The target was a LuxR family transcriptional regulator from Spirosoma, possibly a single domain of it.

Target sequence: MMQLPARLPVDGQYMTPRESEIVWLYAQGLSATQIAERLNVSSKTINRHCENIRARFGLRGYHALLQFALKIRPELEKWVNSPIKMGKLAY

Starting minibinder sequence: SAREREIRFLEAQIRMLRRYLESGSEEPIWAWLRLSSGIQFGIRVGPERAEELLRRAEERLRELRAQ

The two are predicted to dock like this:
């Protein structure tokens, strides 16, 4: 298993793997509760990650985070979308 | 500087992707996709996507070093 540093040297412009998973699931239309169930963590943990994401990217309020996730969704879909493509990548 | 930080990031990601591709493993790994906004977004990729990310990272590194 390859390891990246816990914190990359890139200032304020990267998402951790967990933050990326959460943003992706928001872009798919899941609520915080559904994300917590999907990732097998508490909703409190999801809320804490969302606060960190919002602070890092200057997003104010829940709707700003959702709009952010939806704005980046098209770029993400060609990398993580489609069961056929995801099956090959995940495999 | 932001340029220097991005260069260090790219060098680390290039080393990681090359090691992964040389390993022969098909188990997906976490890597970073640079979005048009400049944000580095984490994704899990297998070898085929890792090769594409490596090409993009090498191209971006050349651009930054040419500045």
């Amino acid at each position: 298993m390859m390891q990246l540093p816990a914190r990359l040297p890139v200032d304020g412009q990267y998402m951790t793997p967990r933050e990326s998973e959460i943003v992706w699931l928001y872009a798919q239309g899941l609520s915080a509760t559904q994300i917590a169930e999907r990732l097998n963590v508490s909703s409190k943990t999801i809320n804490r990650h969302c606060e960190n994401i919002r602070a890092r990217f200057g997003l104010r309020g829940y709707h700003a985070l959702l709009q952010f996730a939806l704005k980046i969704r098209p770029e993400l879909e060609k990398w993580v979308n489609s069961p056929i493509k995801m099956g090959k990548l995940a495999y | 500087s932001a340029r220097e930080r991005e260069i260090r990031f790219l060098e680390a990601q290039i080393r990681m992707l090359r090691r992964y591709l040389e390993s022969g493993s098909e188990e997906p790994i976490w890597a970073w996709l640079r979005l048009s906004s400049g944000i580095q977004f984490g994704i899990r990729v297998g070898p085929e996507r890792a090769e594409e990310l490596l090409r993009r990272a090498e191209e971006r590194l050349r651009e930054l070093r040419a500045q």

All structures and effects on binding described here were computed, not measured.

The first trial put phenylalanine in place of Ala12, in the binder's first helix, and was predicted to improve binding. Alanine had made no consistent contact, whereas the ring lay against the target's Pro5, probably burying additional nonpolar surface. Binder Ile43 also gained contact with target Leu89. This design became the current lead.

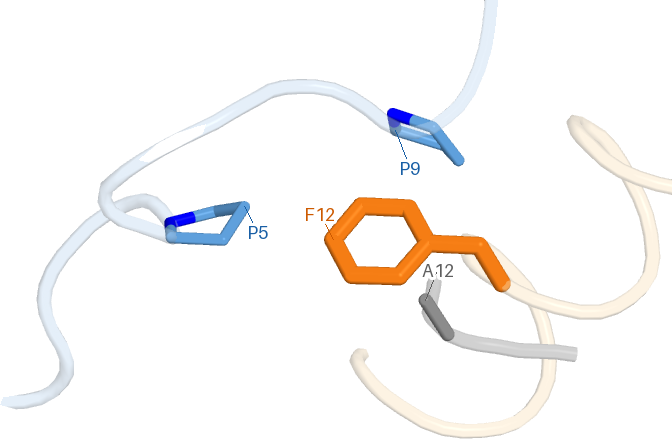
Phenylalanine in place of Ala12, with the old side chain gray, the new one orange, and target Pro5 and Pro9 blue. Each close-up shows one of several predicted models, with close polar atoms joined by dashes; the text counts only contacts that most of the models share.

Leucine in place of Phe41, in the binder's second strand, was predicted to impair binding severely. Phenylalanine had nestled among target Met15, Ser20, Val23, Ile72 and Leu76, but leucine reached only Met15. Binder Trp32 also lost its contact with target Tyr14 and its hydrogen bond to the Met15 backbone. Although hydrophobic, leucine seemed too small for this largely nonpolar pocket, and Phe41 stayed.

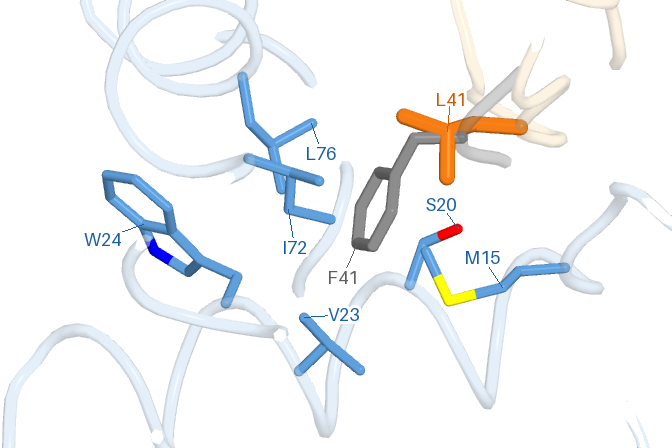
Leucine in place of Phe41, with target Met15, Ser20, Val23, Ile72 and Leu76.

The third trial combined lysine in place of Arg5, in the first helix, with glutamine in place of Arg34, in the first strand, and was predicted to impair binding. Lysine formed a new salt bridge with target Asp11, while glutamine gave up a marginal contact with target Glu75. Removing a positive charge near that glutamate may have outweighed the gain, but the changes were not tested separately. Neither was kept.

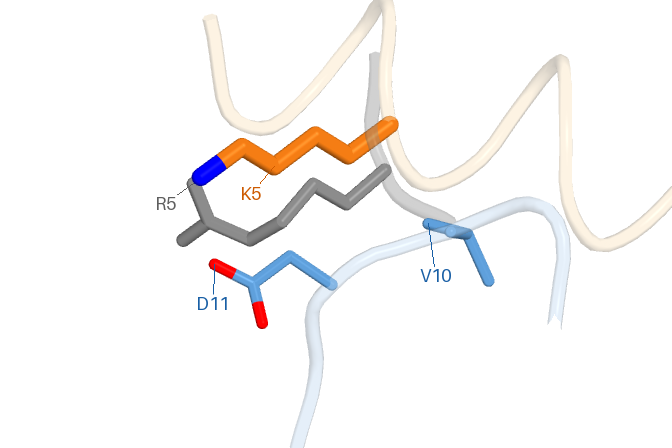
Lysine in place of Arg5, with target Val10 and Asp11.

Leucine in place of Glu27, in a binder loop, together with phenylalanine in place of Leu35, in the first strand, was predicted to impair binding greatly. Glu27 had no stable contact, whereas Leu35 had rested against target Ile72 and Glu75. The variant could not be placed reliably on the target, so crowding by the larger ring remained only a possibility. Both changes were dropped.

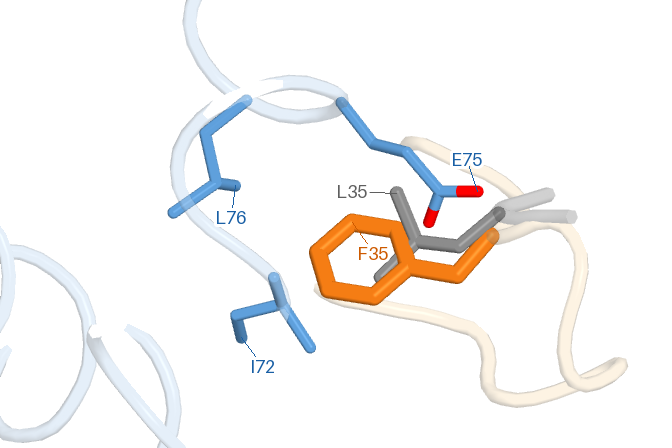
Phenylalanine in place of Leu35, with target Ile72, Glu75 and Leu76.

Next came alanine in place of Leu33, in the first strand, and threonine in place of Arg49, in the second helix, a pair predicted to impair binding. Both positions still touched target Trp79. Arginine, however, had hydrogen-bonded to the target backbone at Trp79, Val80 and Ser82 and to the Ser82 side chain, while threonine bonded only to the backbone of target Lys85. The lost network was a plausible cause, although the smaller alanine may have contributed. The current lead stood.

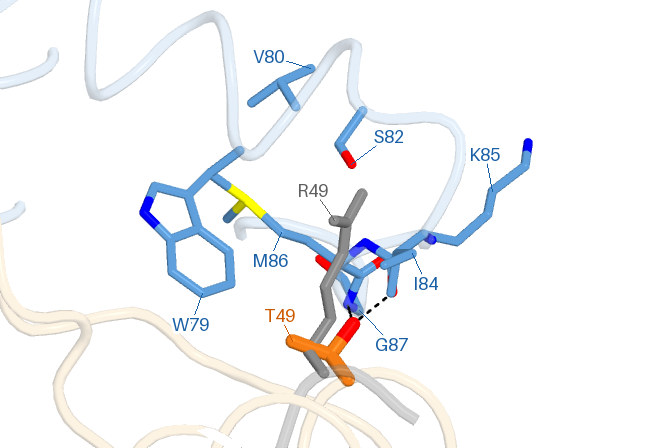
Threonine in place of Arg49, with target Trp79, Val80, Ser82 and Lys85.

With histidine in place of Trp30, in the first strand, the prediction was impaired binding. Tryptophan had spanned target Leu4, Pro17 and Glu21, of which histidine retained only Pro17. The smaller, more polar ring probably covered this patch less well, and Trp30 was retained.

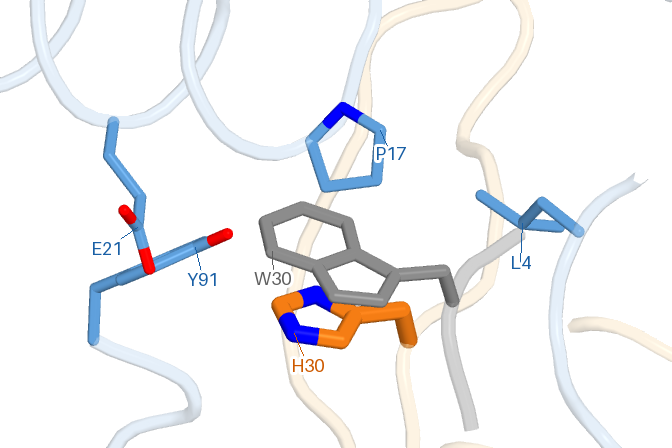
Histidine in place of Trp30, with target Leu4, Pro17 and Glu21.

Aspartate in place of Glu48, in the second helix, left predicted binding about the same. The shorter side chain preserved the charge but only grazed target Ile84, against which glutamate had packed. Binder Ile43 also lost touch with target Leu89. Neither contact appeared decisive, and the change was not adopted.

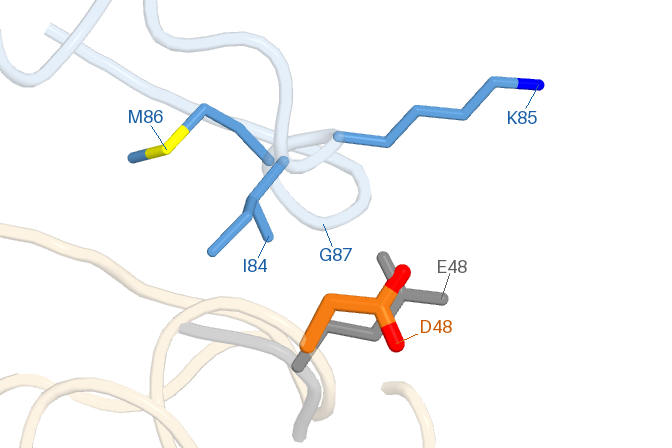
Aspartate in place of Glu48, with target Ile84 and Lys85.

The eighth trial, glycine in place of Ile39 in the second strand, was predicted to impair binding sharply. Isoleucine had sat against target Phe57 and Phe68, whereas glycine merely brushed target Gln13 and Phe57. Removing the side chain probably uncovered the aromatic patch and may have loosened the strand. The change was discarded.

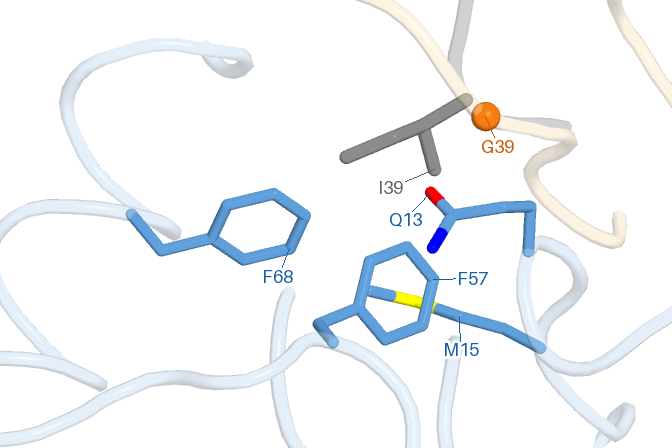
Glycine in place of Ile39, with target Gln13, Met15, Phe57 and Phe68.

For glycine in place of Phe41, a large impairment of binding was predicted. No reliable bound arrangement emerged, so new contacts could not be assessed. As with leucine, the result suggested that the target pocket around Val23, Ile72 and Leu76 needed the bulk of the ring, which remained in the current lead.

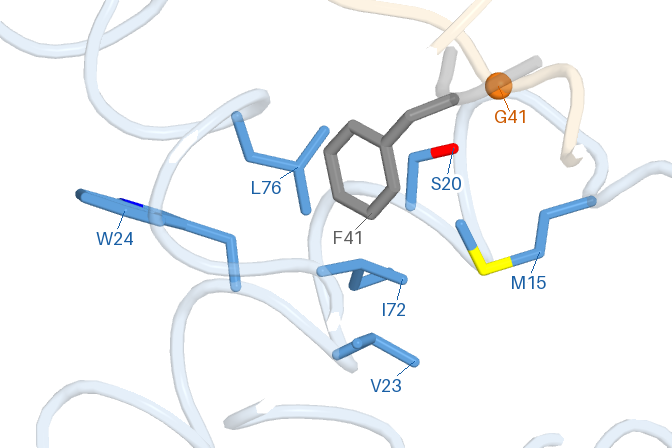
Glycine in place of Phe41, with target Met15, Ser20, Val23, Ile72 and Leu76.

Phenylalanine in place of Arg49 was predicted to impair binding. The ring still met target Trp79, but lost contact with target Ile84 and could supply none of arginine's hydrogen bonds. Binder Trp32 also parted from target Tyr14. Bulk alone apparently could not replace a long hydrogen-bond donor at the end of this target helix, so arginine stayed.

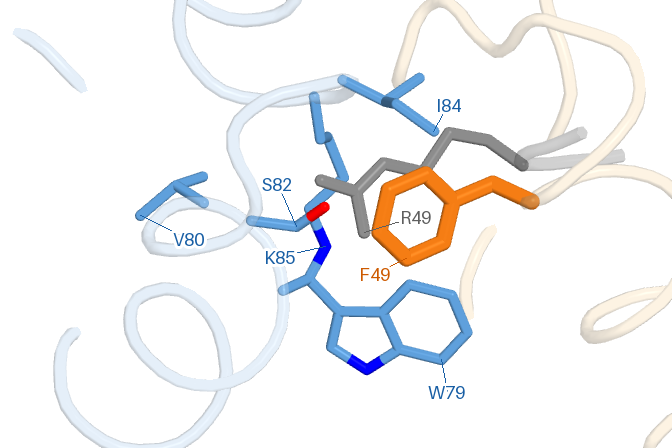
Phenylalanine in place of Arg49, with target Trp79, Val80, Ser82 and Ile84.

Putting glutamate in place of Arg44, in the second strand, was predicted to impair binding. Arginine had lain against target Tyr91, while glutamate found no lasting partner. Aromatic faces generally suit cations better than anions, which may explain the loss. The change was set aside.

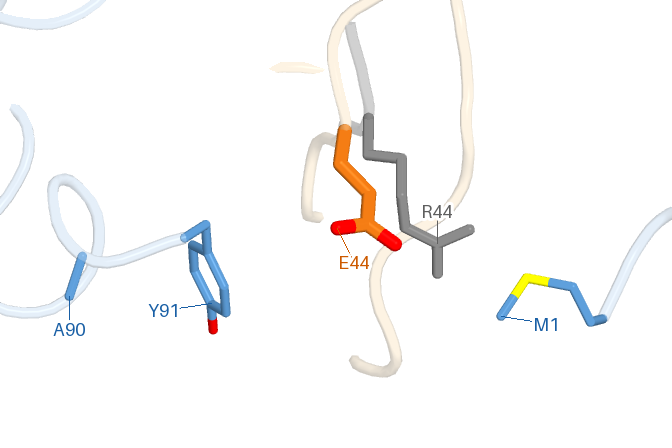
Glutamate in place of Arg44, with target Met1, Ala90 and Tyr91.

The twelfth trial introduced leucine in place of Ile39 and phenylalanine in place of Gln40, both in the second strand, and was predicted to improve binding. Leucine maintained the contacts with target Phe57 and Phe68 and extended them to Gln13, Tyr14 and Met15. Phenylalanine, like glutamine, touched target Tyr14 and formed backbone-to-backbone hydrogen bonds with target Gln13 and Met15. Leucine's different branching or an aromatic neighbor for the tyrosine could have helped, but their effects were not separated. Both entered the current lead.

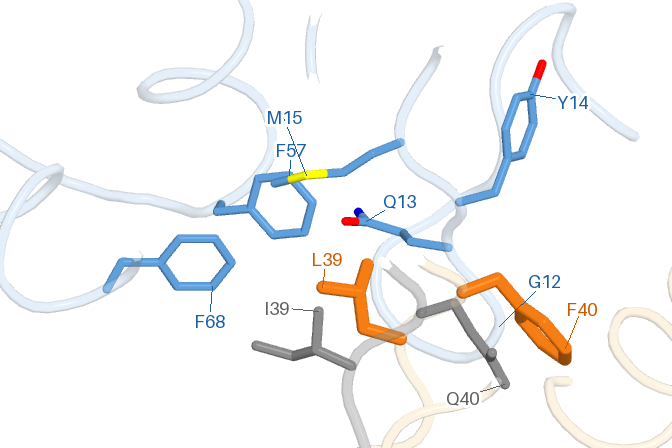
Leucine in place of Ile39 and phenylalanine in place of Gln40, with target Gln13, Tyr14, Met15, Phe57 and Phe68.

Alanine in place of Gly42, further along that strand, brought a predicted improvement in binding. The backbone hydrogen bond to target Ser20 persisted, and the residue now also met target Pro17. The added methyl group probably filled a small gap and may have stiffened the strand. It was carried forward.

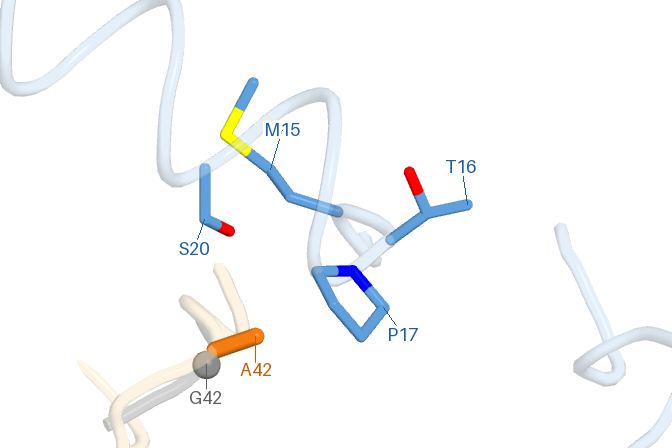
Alanine in place of Gly42, with target Pro17 and Ser20.

Lysine in place of Arg5 and asparagine in place of Arg15, both in the first helix, were predicted to leave binding essentially unchanged. In the current lead, Arg5 had come to form a salt bridge with target Asp11, which lysine exchanged for contacts with target Pro9 and Val10. Position 15 had no regular target partner before or after. The exchange seemed roughly even, and neither change was kept.

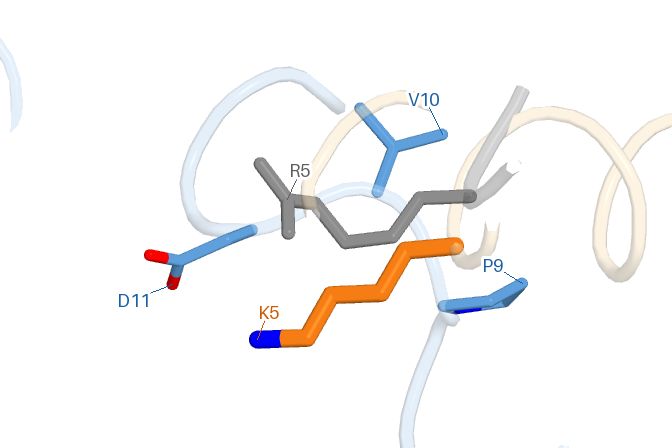
Lysine in place of Arg5, with target Pro9, Val10 and Asp11.

Methionine in place of Ile43, in the second strand, was predicted to improve binding. Both side chains leaned on target Trp79, so the local contacts did not explain the gain. Elsewhere, binder Leu35 reached target Leu76 and binder Arg49 regained a hydrogen bond to the backbone of target Ser82, suggesting that flexible methionine let the interface settle. This variant became the current lead.

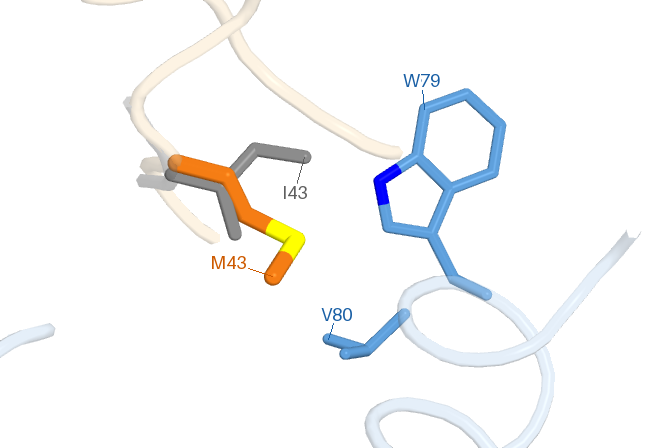
Methionine in place of Ile43, with target Trp79 and Val80.

Threonine in place of Ile29, in the first strand, combined with histidine in place of Arg49, was predicted to impair binding severely. Threonine lost only a faint contact with target Met2. Histidine stayed against target Trp79 but lacked arginine's hydrogen bonds and its contact with target Ile84, and binder Leu35 lost target Leu76. This fitted the other replacements of Arg49, although threonine may have shared in the larger penalty. Both changes were rejected.

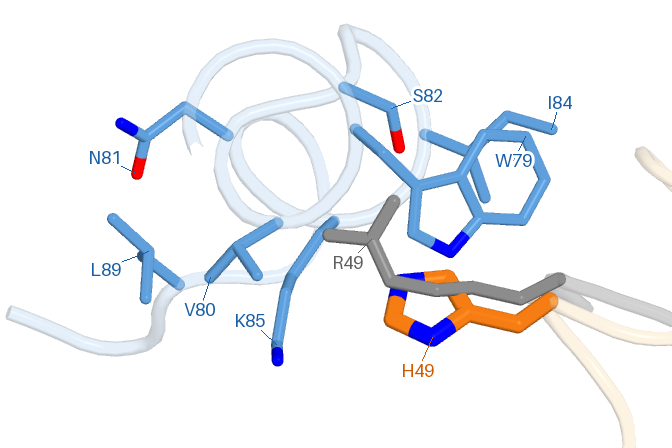
Histidine in place of Arg49, with target Trp79, Val80, Ser82 and Ile84.

The best design overall came from the fifteenth trial. It carried Phe12, Leu39, Phe40, Ala42 and Met43, and was predicted to bind far better than the starting design.

Final sequence: SAREREIRFLEFQIRMLRRYLESGSEEPIWAWLRLSSGLFFAMRVGPERAEELLRRAEERLRELRAQ

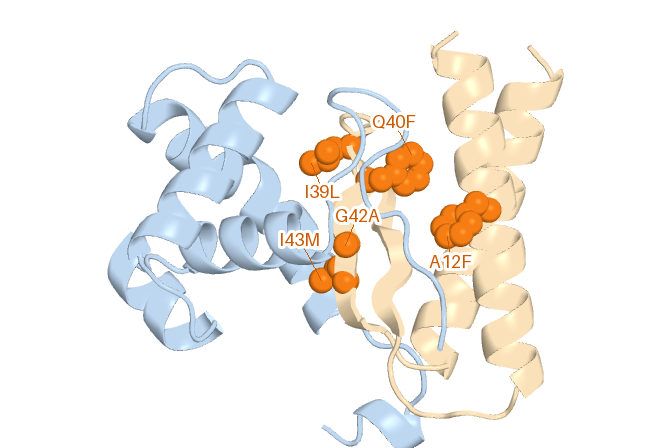
The final complex, with the target pale blue, the binder pale orange and side chains that differ from the start as orange spheres.

The predictions favored a binder whose second strand paired with the target backbone at Gln13 and Met15 and presented closely fitting nonpolar side chains. These were a large aromatic ring at position 41 for the target's Val23, Ile72 and Leu76 pocket, leucine at 39 for target Phe57 and Phe68 (tested together with phenylalanine at 40), a methyl group at 42 for target Pro17, and methionine at 43 for target Trp79. Around this core, they favored phenylalanine at 12 against target Pro5, tryptophan at 30 over target Pro17 and Glu21, arginine at 44 near target Tyr91, and arginine at 49 to hydrogen-bond with target Trp79, Val80 and Ser82. They argued against shrinking binder positions 30, 39 or 41, reversing the charge at 44, replacing Arg49, or combining leucine at 27 with phenylalanine at 35.